Target, a syntaxin-5 protein containing the N-terminal Sly1p-binding domain: MSCRDRTQEFLSACKSLQSRQNGIQTNKPALRAVRQRSEFTLMAKRIGKDLSNTFAKLEKLTILAKRKSLFDDKAVEIEELTYIIKQDINSLNKQIAQLQDFVRAKGSQSGRHLQTHSNTIVVSLQSKLASMSNDFKSVLEVRTENLKQQRSRREQFSRAPVSALPLAPNHLGKSQAIQGALTDKA

Starting binder, a 67-residue minibinder: NDDDELSLILEILKGILSMQKSLLSLLEDIEEDDEDDEEIEEAIESLRRAIENMEETIERIEEMISQ

This is the structural model for those sequences.
Amino acid sequence: MSCRDRTQEFLSACKSLQSRQNGIQTNKPALRAVRQRSEFTLMAKRIGKDLSNTFAKLEKLTILAKRKSLFDDKAVEIEELTYIIKQDINSLNKQIAQLQDFVRAKGSQSGRHLQTHSNTIVVSLQSKLASMSNDFKSVLEVRTENLKQQRSRREQFSRAPVSALPLAPNHLGKSQAIQGALTDKA
Amino acid sequence: NDDDELSLILEILKGILSMQKSLLSLLEDIEEDDEDDEEIEEAIESLRRAIENMEETIERIEEMISQ
């Protein structure tokens, strides 16, 4: 599940593009090309950073979703983080579409080799977003299964005669002195 | 409640499905320019499988909610 951090390879490719342009000083078309290359690099770096931040949130959600708890005491945190990650993914999708549009607009004005290199970077970012979205789906499937199991347990408990449950689910002589934590689960 | 959170999860998964389909369309546009790029073909195949798996997951959760 961990994303191998290939951001350094990506940044190196962006830096190489910038270095090739620095020797041109005297022509308005060349100055536009340098600014356009710099704008692409800034957009791509922002997307890469936002991807890394969203992966970190997804790792936290994965840990929370894998907890097994009869009382579901982290449900609000899970819901809040789930919503945040959804918003992050939606924002990333829009930013990558903008980057692709930027590349397409430049393709009619720039050499085809530069467009091919920029397309490779866009595809890499799209692939990372797709992988992240699939990871998010998997975490939500785990959460769904846990919710299903919690519902099934509560239905069995509500319908079962008293004698159908194990007589010692409550270990009254144990550290259940933390009674306040249990009574806060309504 | 449990049904409220399952409904939230379902809406999120449907949004992800829509995004997966958008990403597939973008990859297919790039493939038209380079029809024999094996890496792009593999990415498209992988995404198509992910879309199918997502549709199955959404159907299962819809069944759970309708009970």

The site was an elongated, helical surface of the target. Binder helix 1 lay along hydrophobic target residues, including I89, L129, F136, L140 and L147, while its acidic residues paired with target R104, R143, R151 and R154. Binder helix 2 ran beside target K137, E141, T144 and K148. None of these binders was made or tested, so all structures and binding effects are predictions.

## Mutant 1: L6F and R60K

Binder L6, in helix 1, packed against target T144 and L147, and R60, in helix 2, formed a salt bridge with target E141. Mutating both left computed binding about the same, and neither mutation was kept. The larger F6 also reached target K148, while K60 had no lasting partner. Either both changes mattered little, or a gain offset a loss.

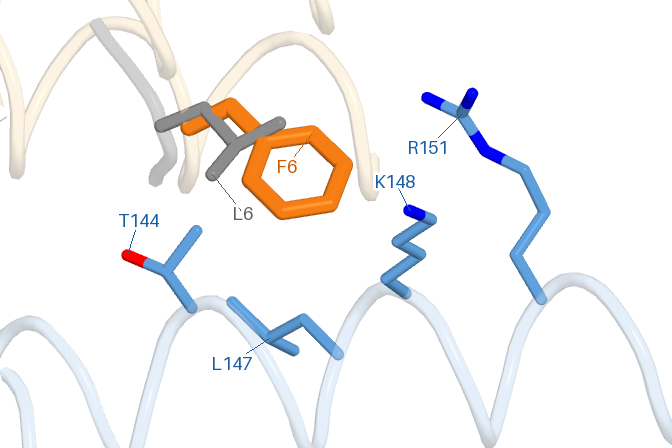
L6F beside target T144, L147, K148 and R151, with the old side chain gray, the new one orange and target residues blue. Only one of the repeated predictions is pictured each time, with dashes for its possible hydrogen bonds; the text follows the consensus of the predictions, so the two can differ.

## Mutant 2: I12M and M19Y

In helix 1, binder I12 touched target K86, F136 and L140, and M19 lay against target I89, N93 and L129. The double mutant was predicted to bind worse and could not be placed reliably on the target. A rigid tyrosine ring may not fit where flexible methionine did, but losing the branched shape of I12 could also have been responsible.

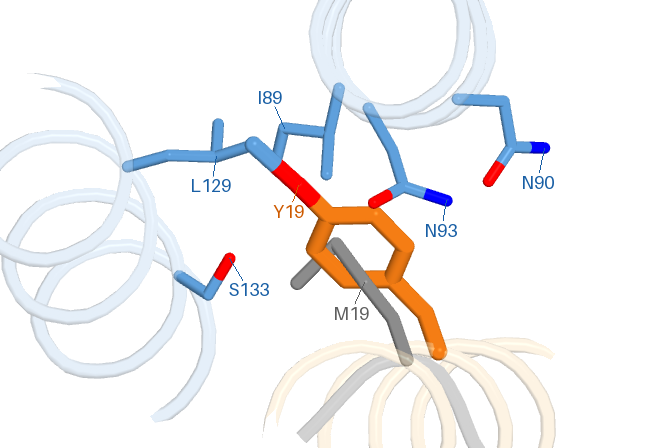
M19Y with target I89, N90, N93, L129 and S133.

## Mutant 3: I9V

Binder I9, also in helix 1, rested on target L140 and R143. With valine there, computed binding went down, and the binder's position became uncertain. Valine is one carbon shorter, so it may have left this contact underfilled.

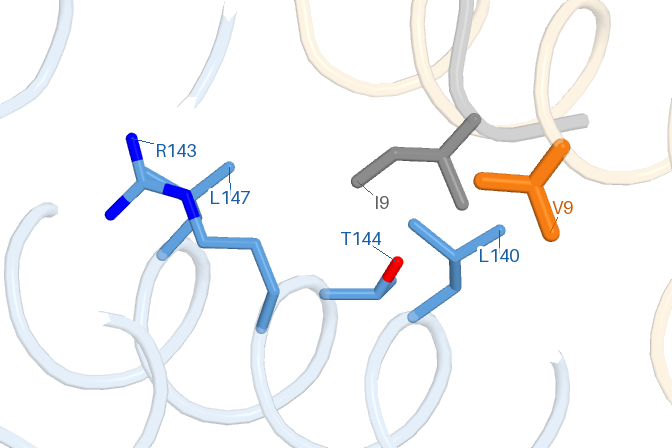
I9V with target L140, R143, T144 and L147.

## Mutant 4: E5Y and I9T

Binder E5 formed a salt bridge with target R143 and touched L147 and E79, sitting close to the like charges of target D72 and E79. Its mutation was combined with a threonine in place of I9, the neighbor of target L140 and R143. The predicted effect was negative, and no trustworthy complex emerged. Tyrosine would relieve the repulsion but forfeit the salt bridge, while threonine is smaller and more polar than isoleucine. Either could account for the decline.

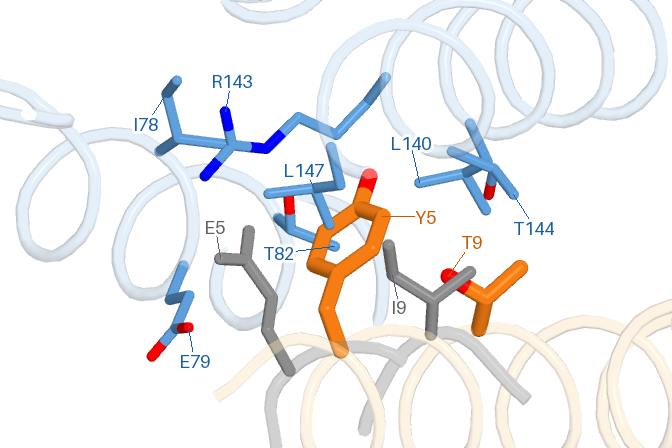
E5Y and I9T with target I78, E79, T82, L140, R143, T144 and L147.

## Mutant 5: I9L

Here binder I9, packed on target L140 and R143, became its isomer leucine. The mutation was computed to be unfavorable, leaving no well-defined binding mode. Size and hydrophobicity were preserved, which suggests that the branching of the side chain mattered in the starting design.

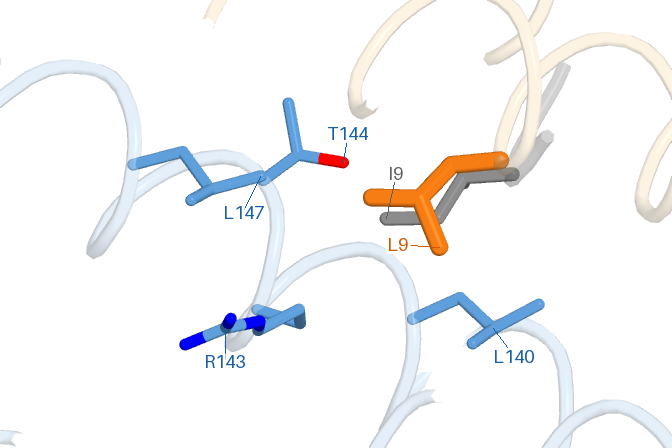
I9L with target L140, R143, T144 and L147.

## Mutant 6: D29N and I30E

At the far end of helix 1, binder D29 paired with target R104, and I30 touched target V123. Together these mutations were predicted to be harmful, and the modelled placement was unreliable. Asparagine cannot form the salt bridge, and glutamate would put a charge beside a nonpolar valine. Their separate costs are unknown.

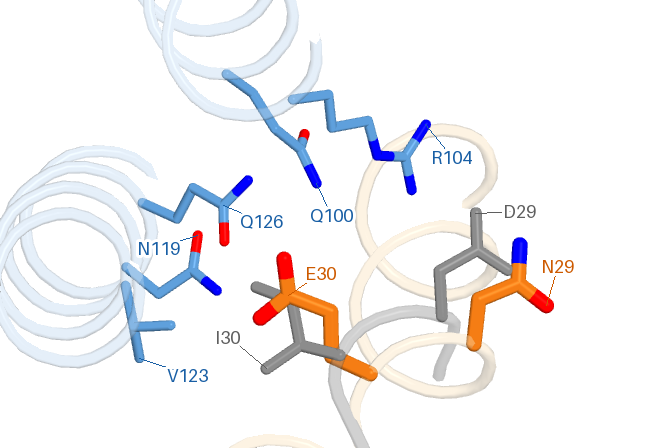
D29N and I30E overlaid on the earlier pose, with target Q100, R104, N119, V123 and Q126.

## Mutant 7: T57H

Binder T57, in helix 2, packed against target K137 and E141 and hydrogen-bonded to the latter. Histidine lowered computed binding and gave no dependable pose. Its ring may have been too bulky for the space beside those two long side chains.

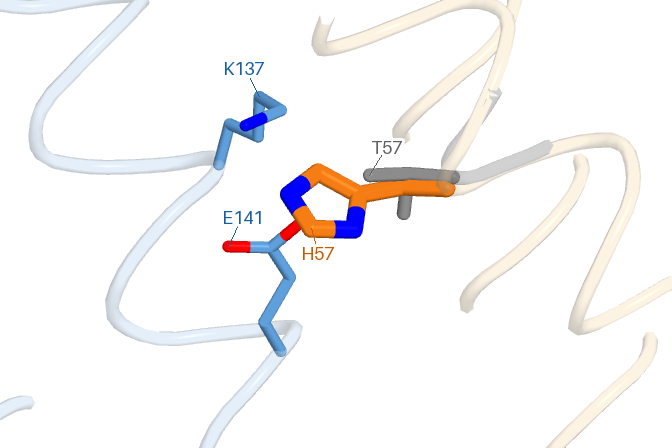
T57H overlaid on the earlier pose, with target K137 and E141.

## Mutant 8: I61N

One turn further along helix 2, binder I61 contacted target T144. Asparagine was predicted to be harmless but no improvement, so it was not carried forward. N61 only grazed T144, suggesting that the original packing contributed little.

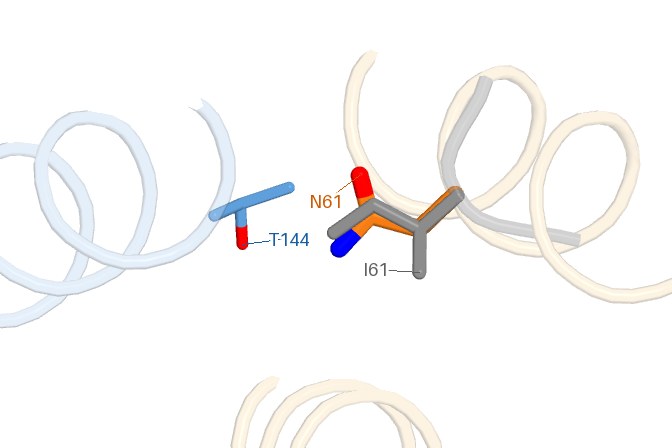
I61N beside target T144.

## Mutant 9: I16T

Binder I16, midway along helix 1, packed against target F136. Computed binding hardly changed with threonine, and the starting design remained the best design so far. The binder adopted a different pose, however, with T16 touching target F55 and hydrogen-bonding to D135. These contacts may have compensated for the lost one, so the result does not show that the original pose tolerated a polar residue here.

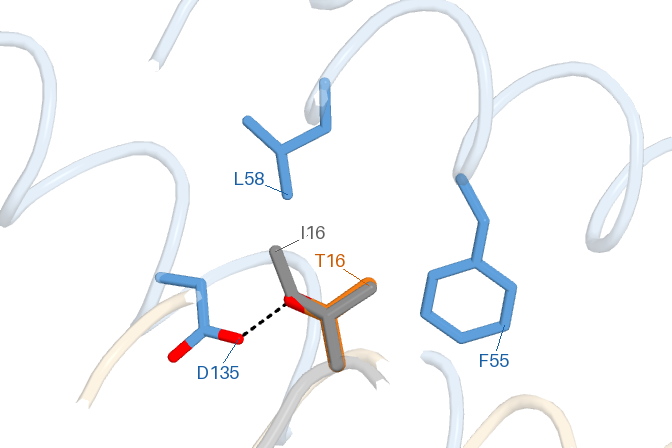
I16T with target F55, L58 and D135, the old binder overlaid on the new pose.

## Mutant 10: L8V

Binder L8, in helix 1, just brushed target E79. The predicted effect of shortening it was neutral, and the mutation was dropped. V8 made no persistent target contact, but in this pose there was probably little to lose.

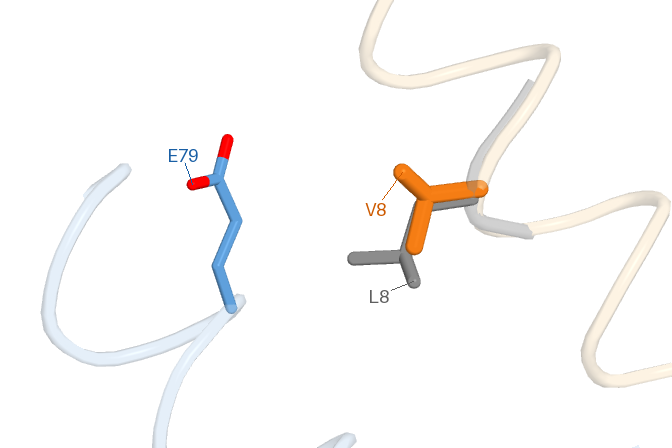
L8V near target E79.

## Mutant 11: I30L

This time binder I30, which lay on target V123, was mutated alone. The mutant was predicted to bind about as well as the starting design and did not replace it. L30 made only glancing contacts with target Q100, N119, V123 and Q126, so close packing on V123 appeared dispensable.

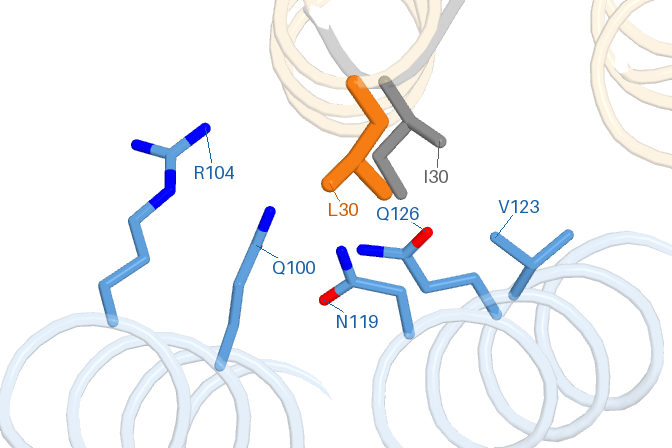
I30L with target Q100, R104, N119, V123 and Q126.

## Mutant 12: I9D

Aspartate replaced binder I9 next to target L140 and R143. Computed binding fell, and the complex could not be modelled with confidence. Although aspartate might pair with arginine, it would also remove hydrophobic packing and bring a charge against L140, probably a poor exchange.

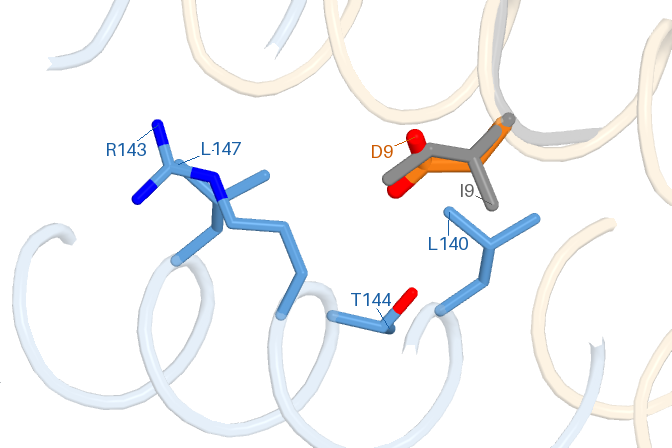
I9D overlaid on the earlier pose, with target L140, R143, T144 and L147.

## Mutant 13: L13D and M64Q

Binder L13, in helix 1, packed on target K137 and L140. M64, in helix 2, touched target T144 and K148 and made a backbone hydrogen bond to R151. The pair was computed to be unfavorable, with no clear placement of the binder. Both mutations made nonpolar contacts more polar. Aspartate, charged and poor at forming helices, seems the harsher change, but neither was tried alone.

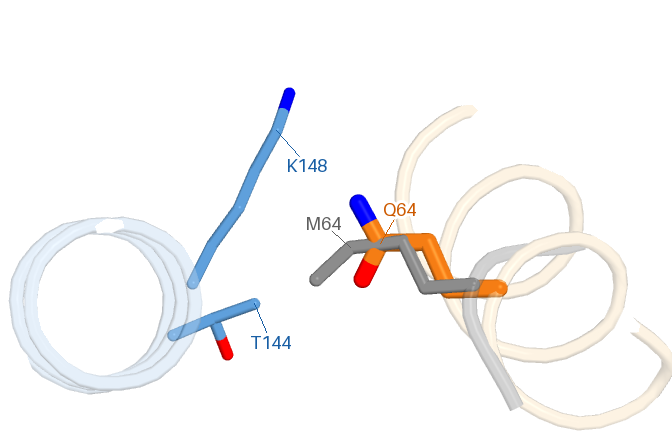
M64Q overlaid on the earlier pose, with target T144 and K148.

## Mutant 14: I16L and T57A

Binder I16 had target F136 as its partner, while T57 lay against target K137 and hydrogen-bonded to E141. With both mutated, computed binding went up sharply, and this became the best design so far.

The pose shifted. L16 packed against target S133 as well as F136, and A57 kept the K137 contact while giving up E141. Elsewhere, binder E11 gained a salt bridge with target K86, binder S18 a hydrogen bond to target N93, and binder M19 a contact with target L51. Binder E5 moved away from the like-charged target E79, and binder I12 left target K86.

A differently branched side chain at 16 and a smaller one at 57 may have let the helices settle more snugly. Leucine and alanine also favor helices more than the residues they replaced. The credit belongs to the pair, since neither mutation was isolated.

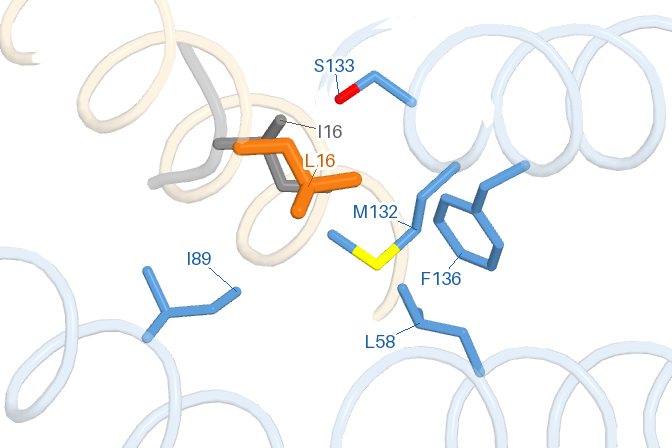
I16L with target L58, I89, M132, S133 and F136, the old binder overlaid on the new pose.

## Mutant 15: L8E

In the design now carrying L16 and A57, binder L8 packed against target T82. Glutamate was predicted to bind far worse, and no credible pose was found. It would trade that nonpolar contact for a negative charge near target E79, a plausible source of repulsion. The earlier tolerance of valine involved both an uncharged residue and a different pose.

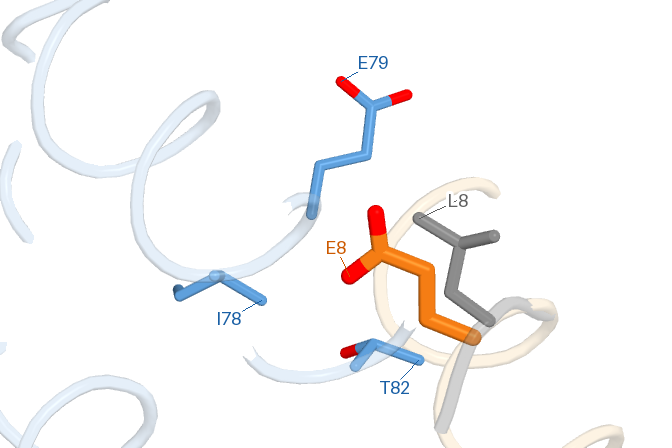
L8E overlaid on the earlier pose, with target I78, E79 and T82.

## Mutant 16: L6I

Binder L6 now rested on target L147. Isoleucine made no appreciable difference to computed binding and was not retained. I6 kept the same partner, while binder L13 gained packing on target K137 and binder M64 lost its backbone hydrogen bond to target R151. Position 6 seemed to accept either branching pattern.

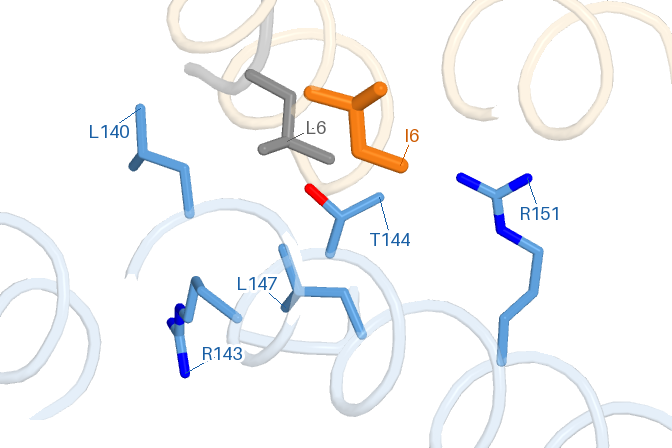
L6I with target L140, R143, T144, L147 and R151.

## Mutant 17: I12L and Q67Y

Binder I12 sat against target L58, T82 and F136, and the terminal Q67 was in marginal contact with target R151. The combined predicted effect was negligible, so the best design so far stood. L12 exchanged target T82 for L61, apparently an even trade, and Y67 scarcely reached R151 either.

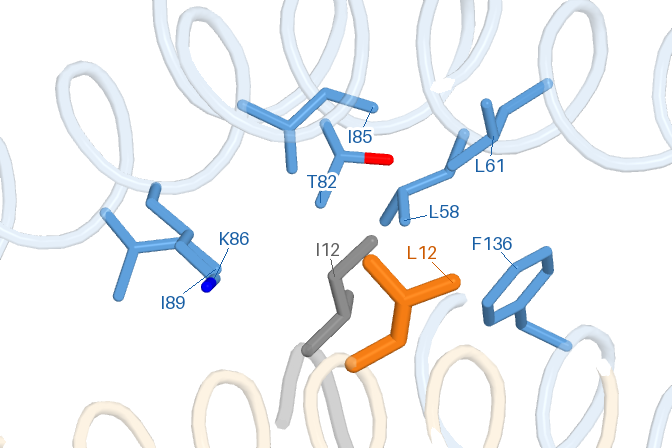
I12L with target L58, L61, T82, I85, K86, I89 and F136.

## Mutant 18: I9L

This mutation was repeated in the design carrying L16 and A57, where binder I9 packed only on target L140. It was predicted to be helpful and was kept. L9 reached target L61 and F136 as well as L140. Binder L13 also gained packing on target K137, while binder S46 lost a hydrogen bond to target Q126.

The same mutation had lowered computed binding in the starting design. The shifted pose probably brought position 9 within reach of a hydrophobic patch that leucine, branching further from the backbone, could fill.

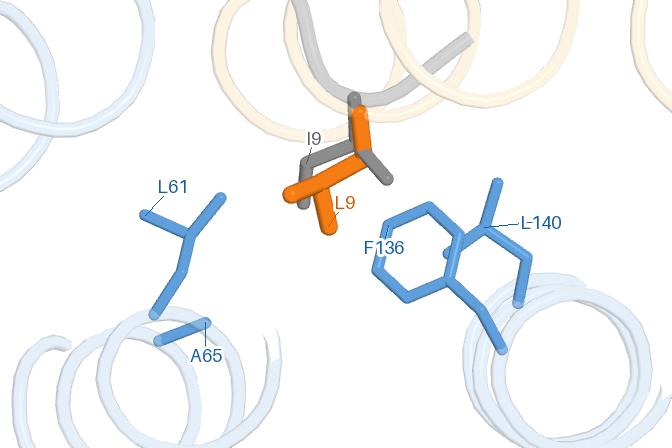
I9L with target L61, A65, F136 and L140.

## What the predictions favor

The best design overall carried I9L, I16L and T57A. It had a confidently modelled interface and was predicted to bind far better than the start.

Final binder: NDDDELSLLLEILKGLLSMQKSLLSLLEDIEEDDEDDEEIEEAIESLRRAIENMEEAIERIEEMISQ

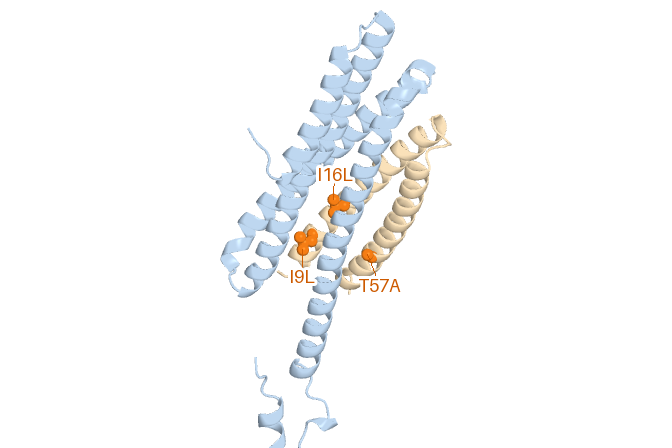
The final complex, with the target pale blue, the binder pale orange and the side chains that differ from the start shown as orange spheres.

The predictions favor a continuous hydrophobic stripe on binder helix 1. In the final model, binder L9, I12, L13 and L16 surrounded target F136, collectively reaching F55, L58, L61, I85, I89 and L140 too. Binder M19 extended the stripe over target L51, L92, I96 and L129, and L23, L26 and L27 continued it toward target V103, V122 and L125, although those three leucines were never mutated. Leucine is favored at 9 when accompanied by L16 and a small alanine at 57. Aliphatic residues suit 12, and either leucine or isoleucine suits 6.

Polar contacts bordered the stripe. Binder D2 and E5 paired with target R143, binder D3 with target R151, binder E11 with target K86 and binder D29 with target R104, while binder S18 and S22 hydrogen-bonded to target N93. Their individual worth was not established. On helix 2, positions 60 and 61 appeared forgiving in the starting design.

The predictions argue against glutamate at 8, valine or aspartate at 9 (both tried only in the starting design), and histidine at 57. Charge at 13 or 30 and tyrosine at 19 are also suspect, though each was seen only in a double mutant. Above all, the favored side chain can depend on its surroundings, so a mutation rejected in one pose may deserve another look once the pose has moved.